Mutating a minibinder against an Immunity protein 35 domain

The target is an Immunity protein 35 domain-containing protein from Flavobacteriales, possibly just one domain of it.

Target sequence: MLTDQEMLAIAERYLKSRAEHFGGSDIEVVILTDLTIKKPYGNIYDYQSKEYILTGDFNKSLVGNAPFLVEKKTGRVVGFGTADFLESYVEDYENGKMTPSLDLYWYPDEDRFDYK

Starting minibinder, 94 residues: MVREISKLVIDLENMIEAGASMEQIKDQIKEIIPKVKAYLPVAEEQDKNSVRTQIEKLEDLVNQESEEGFAEDAEVLAIWMIAHFRVQLSKEAP

The site on the target mixes nonpolar and aromatic side chains (L35, Y52, F58, V63, F85) with acidic ones (D46, E87) and exposed loop backbone. All structures and binding outcomes here are computed predictions, not laboratory measurements. Each trial mutates the template, meaning the best design so far, and only an improvement replaces it.

Q: Binder N14, in helix 1, hydrogen-bonds to the backbone of target A83. Would N14→I lose grip on the target?

A: Yes, its predicted grip loosens greatly. No reliable bound arrangement emerges. Isoleucine cannot make that hydrogen bond, and its branched shape probably offers no useful contact in exchange.

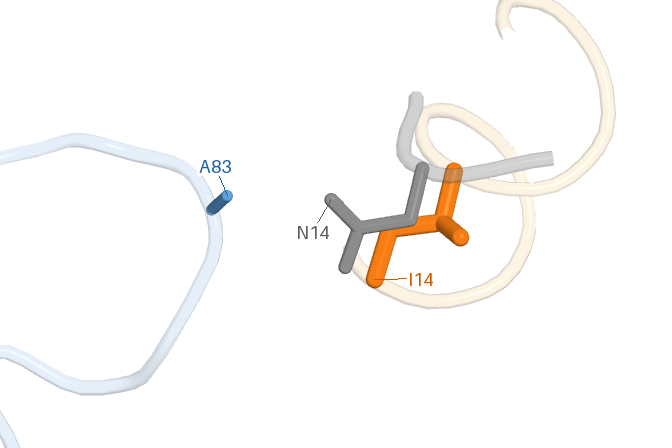
N14→I beside target A83, with the old side chain gray, the new one orange and target residues blue. Dashes in these pictures mark polar contacts in a single prediction; the text goes by what most predictions agree on, which may be fewer bonds.

Q: In helix 4, binder A83 grazes target N65, and binder L89 rests against target F85. Does A83→V + L89→F retain, exceed or fall short of the template's binding?

A: It is predicted to fall far short. The binder's placement becomes uncertain. Both side chains grow, so crowding is plausible, but neither can be blamed alone.

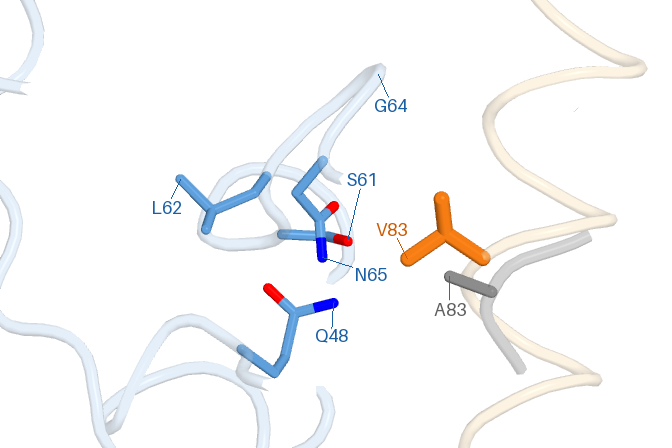
Binder A83→V near target Q48, S61, L62, G64 and N65.

Q: In helix 4, binder W80 touches target Y52 and F58, hydrogen-bonding to the former, while binder R86 contacts target D46, N65 and P67. Does W80→Y + R86→M undermine what the template does well?

A: Yes, it badly undermines predicted binding. No dependable complex appears. The smaller ring, the lost charge or both could be responsible.

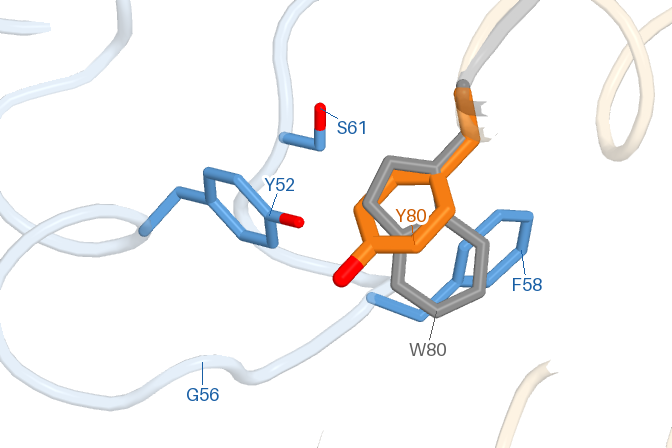
W80→Y overlaid on the template's pose, near target Y52, G56, F58 and S61.

Q: In helix 4, binder V76 brushes target F58 and V63, and binder I82 brushes target T82. Is binding increased, decreased or unchanged by V76→I + I82→S?

A: About unchanged in the prediction, so the template stays. Binder I76 finds no lasting contact, S82 still grazes target T82, and binder E13 gains a hydrogen bond to that threonine. Both mutated positions seem peripheral.

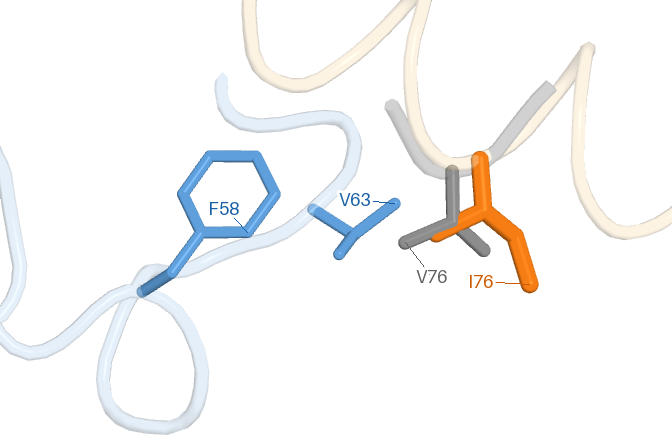
V76→I beside target F58 and V63.

Q: Binder S6, in helix 1, lies against target F85. Would S6→T outcompete the template?

A: No, it is predicted to lose. It has no clear placement on the target, perhaps because threonine's extra methyl group lacks room beside the ring.

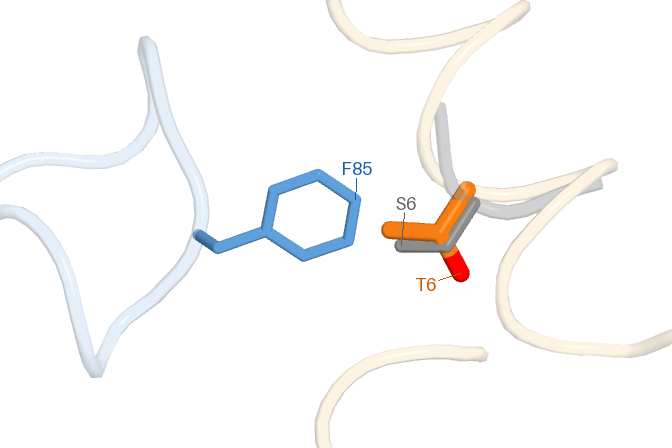
S6→T beside target F85.

Q: Binder R86 forms a salt bridge with target D46, hydrogen-bonds to the N65 backbone and leans on P67. Would R86→I lose grip?

A: Yes, its modelled grip loosens sharply. The variant finds no settled position. Isoleucine is short and uncharged, so losing both polar interactions is the likely cause.

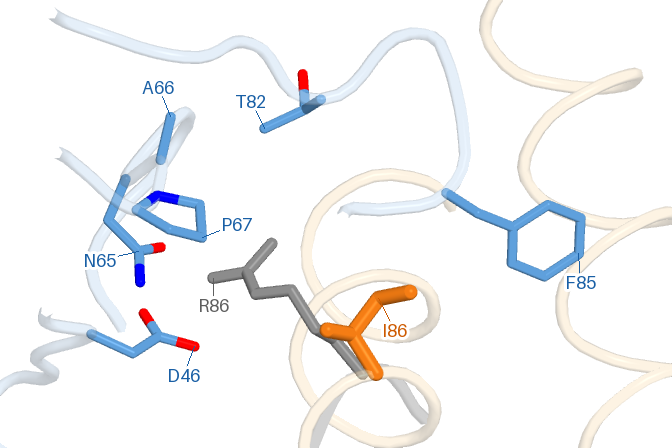
R86→I overlaid on the template's pose, near target D46, N65, P67 and F85.

Q: Does R86→H, replacing that same partner of target D46, retain, exceed or fall short of the template's binding?

A: Its computed binding falls far short. The bound arrangement is again uncertain. Histidine is polar but shorter and mostly neutral, which suggests that reach and charge matter here.

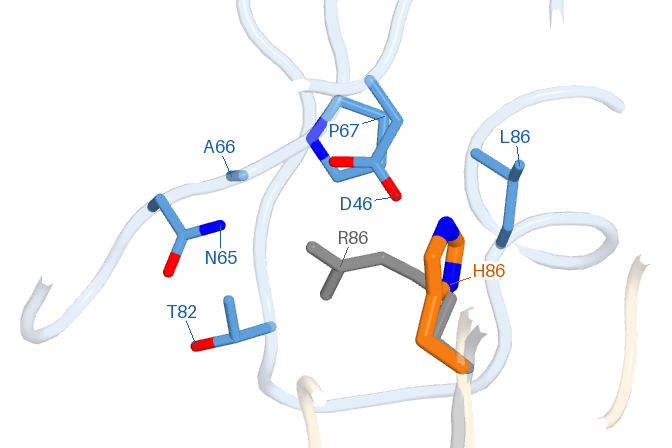
R86→H overlaid on the template's pose, near target D46, N65, P67 and L86.

Q: Does N14→S, at the binder's hydrogen bond to target A83, undermine the template?

A: Yes, predicted binding suffers greatly. No trustworthy complex results. Serine can donate a hydrogen bond, but is probably too short to reach this backbone.

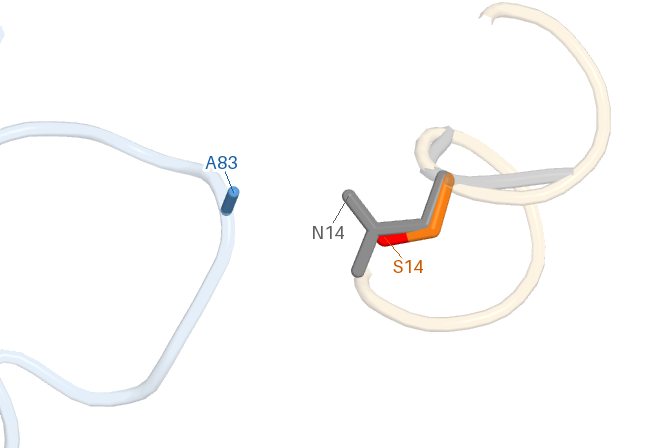
N14→S overlaid on the template's pose, beside target A83.

Q: Binder I79, in helix 4, sits against target V63. Is binding increased, decreased or unchanged by I79→L?

A: Predicted binding is greatly increased, and this variant becomes the template. L79 keeps target V63 and adds G64. Moving the branch one carbon outward probably fits this loop better.

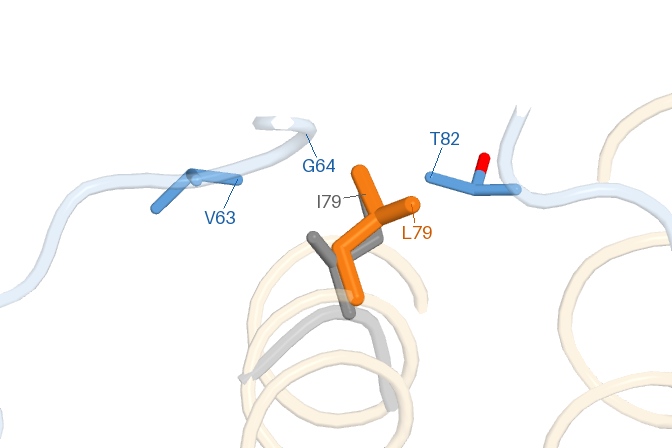
I79→L near target V63, G64 and T82.

Q: Binder N14 now both touches target A83 and hydrogen-bonds to its backbone. Would N14→D outcompete the template?

A: No, it is expected to lose heavily. D14 only skims target A83, and binder L79 loses target G64. Aspartate has asparagine's size but lacks its hydrogen-bond donor, and its charge may be unwelcome beside a backbone carbonyl.

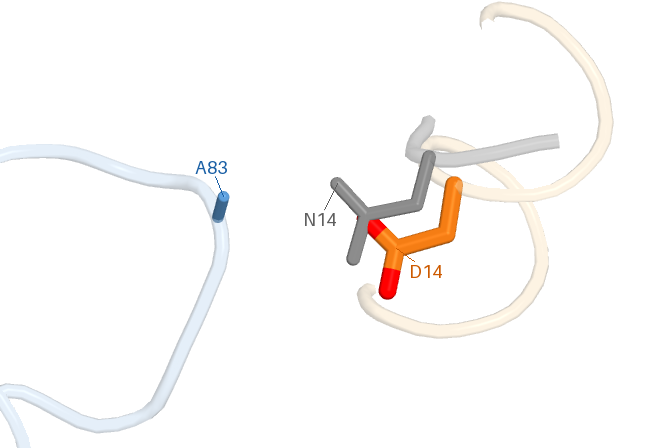
N14→D beside target A83.

Q: In helix 1, binder I10 covers target A83, D84 and F85, next to binder N14's hydrogen bond. Would I10→M + N14→S lose grip?

A: Yes, its predicted grip loosens. M10 keeps only target D84 and F85, S14 has no stable contact, and binder S50 loses a hydrogen bond to target Y52. Serine's earlier result makes it the likelier cause, though methionine is not tested alone.

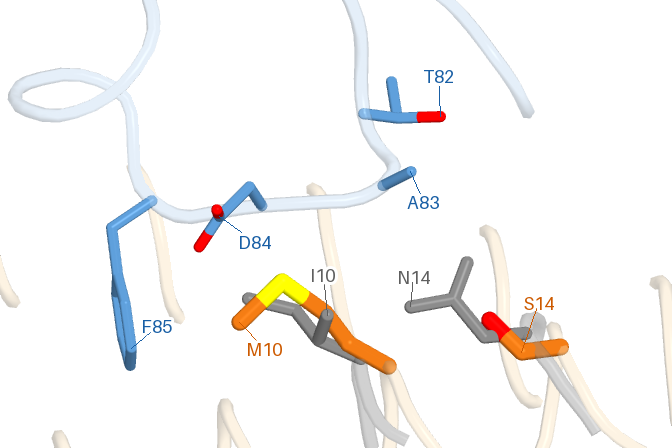
I10→M + N14→S near target T82, A83, D84 and F85.

Q: Binder H84, in helix 4, only just reaches target Y52. Does H84→F retain, exceed or fall short of the template's binding?

A: It is predicted to exceed it by far, and is carried forward. F84 meets target F58. In helix 3, binder S50 gains contact with target Y52 and F58 and a hydrogen bond to the G56 backbone, while binder K57 leaves F58. A nonpolar ring likely suits this aromatic patch better.

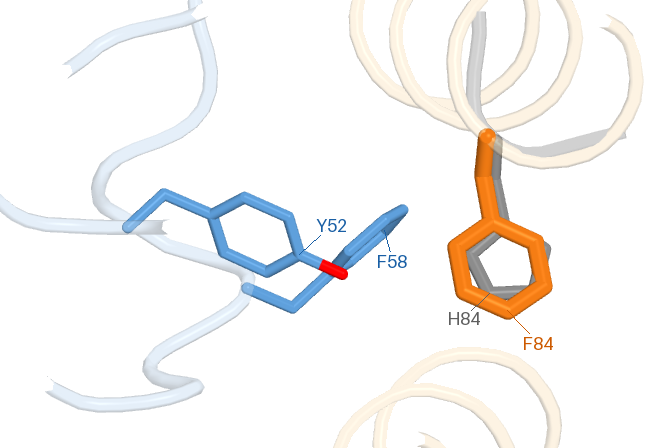
H84→F beside target Y52 and F58.

Q: Binder W80 now touches target F58, N59, S61 and V63 and hydrogen-bonds to the S61 backbone, while the binder's terminal P94 has no regular partner. Does W80→R + P94→Q undermine the template?

A: No, it builds on the predicted binding, and both mutations are kept. R80 touches target F58, N59 and V63 and hydrogen-bonds to the N59 and S61 backbones. Q94 bonds to the backbone of target D34, and binder L77 replaces F84 against target F58. The added hydrogen bonds may help, but the credit cannot be divided.

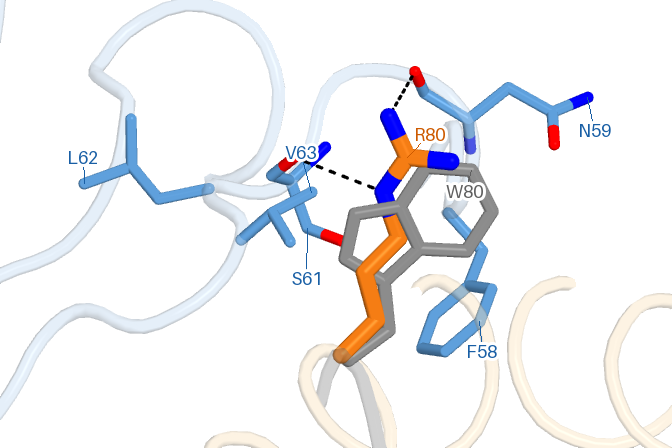
W80→R near target F58, N59, S61, L62 and V63.

Q: Binder S50 touches target Y52 and F58 and hydrogen-bonds to Y52 and the G56 backbone. Is binding increased, decreased or unchanged by S50→A?

A: Essentially unchanged as modelled, so serine stays. A50 still touches both rings, while binder M81 and F84 take over from L77 against target F58. The hydroxyl appears dispensable.

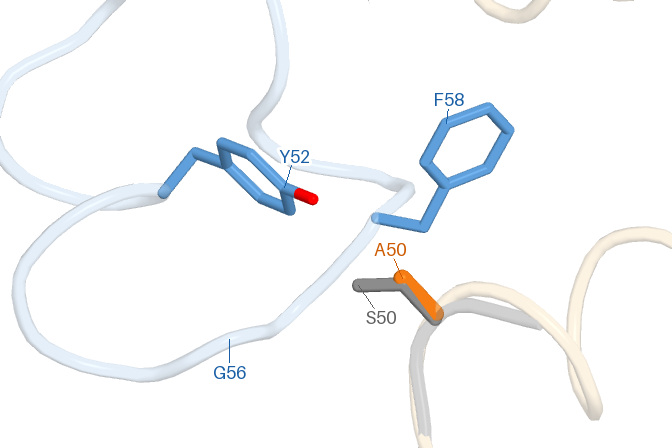
S50→A near target Y52, G56 and F58.

Q: Binder N14 still hydrogen-bonds to the backbone of target A83. Would N14→M outcompete the template?

A: Plausibly not; they are predicted to be evenly matched, and asparagine stays. M14 nestles against target A83, binder F84 regains target F58, and binder I10 loses target F85. Flexible methionine may replace the hydrogen bond with packing, or this template may simply be more forgiving.

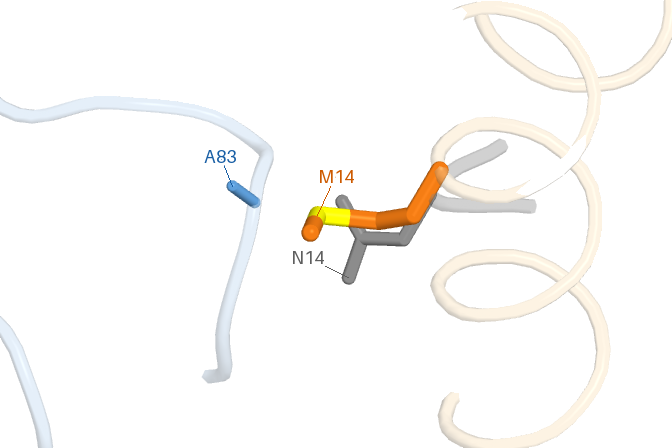
N14→M beside target A83.

Q: Binder R3, in helix 1, touches target F85 and forms a salt bridge with E87, while binder L79 covers target V63 and G64. Would R3→K + L79→Y lose grip?

A: No, its predicted grip stays about the same, and neither mutation is kept. Both new residues preserve those contacts, while binder F84 gains target F58 and binder V76 loses target V63. Lysine keeps the charge, and tyrosine, unbranched at its first carbon like leucine, may fit similarly.

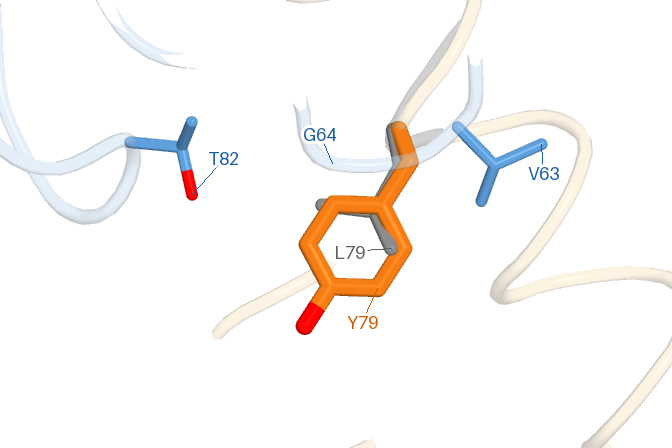
L79→Y near target V63, G64 and T82.

Q: Binder I10 lies across target A83, D84 and F85. Does I10→Y retain, exceed or fall short of the template's binding?

A: It roughly retains the predicted binding, so isoleucine stays. Y10 adds target T82 and a hydrogen bond to the D84 backbone. The contacts do not explain why no gain follows.

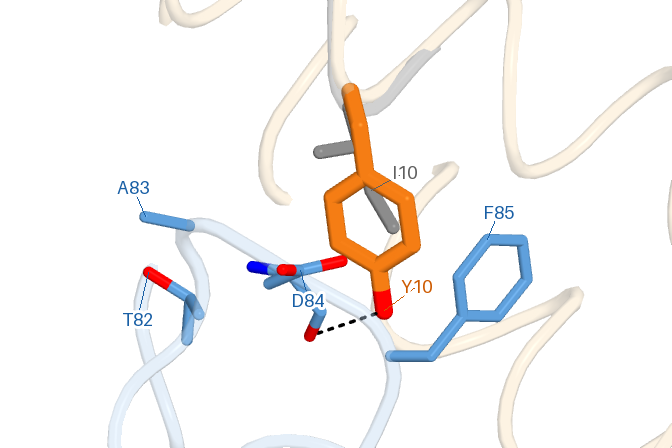
I10→Y near target T82, A83, D84 and F85.

Q: Binder R80 touches target F58, N59 and V63 and hydrogen-bonds to the N59 and S61 backbones. Does R80→T undermine the template?

A: No, its computed binding keeps pace, and arginine stays. T80 touches only target F58, which binder K57 also gains, and binder S50 loses its bond to target G56. Arginine's backbone hydrogen bonds therefore seem optional.

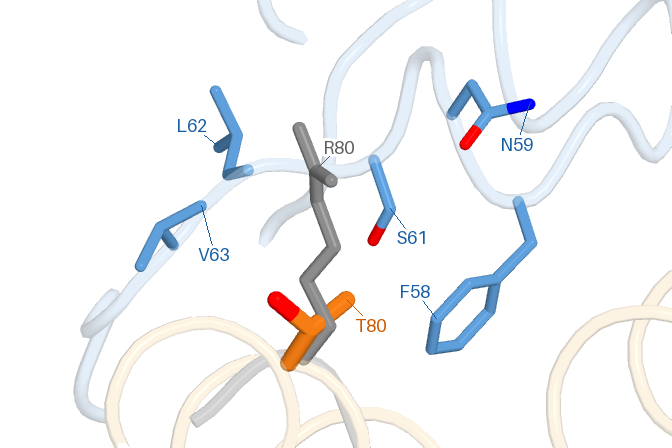
R80→T near target F58, N59, S61, L62 and V63.

The best design overall carries I79→L + W80→R + H84→F + P94→Q. It is predicted to bind far better than the start, with a confidently modelled interface.

Final sequence: MVREISKLVIDLENMIEAGASMEQIKDQIKEIIPKVKAYLPVAEEQDKNSVRTQIEKLEDLVNQESEEGFAEDAEVLALRMIAFFRVQLSKEAQ

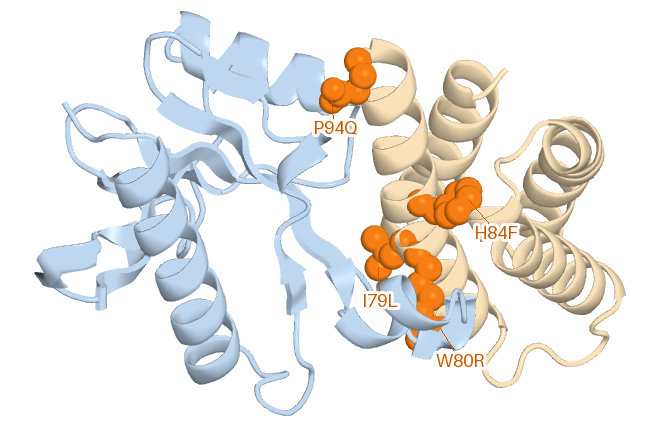
The final complex, with the target pale blue, the binder pale orange and side chains that differ from the start as orange spheres.

The predictions favor an interface carried by binder helices 1 and 4, with support from helix 3. In helix 4, they favor arginine at 86 facing target D46, leucine at 79 against target V63 and G64, and phenylalanine at 84 near target Y52 and F58. Tyrosine also serves at 79, at least alongside R3→K. Binder R80 and Q94 help when introduced together, although threonine does about as well at 80. In helix 3, serine or alanine suits position 50.

In helix 1, they favor a small serine at 6 beside target F85, isoleucine or tyrosine at 10, and a side chain at 14 that engages target A83: asparagine or, in the final template, methionine. They argue against isoleucine or histidine at 86, threonine at 6, isoleucine, serine or aspartate at 14, and the binder pair A83→V + L89→F.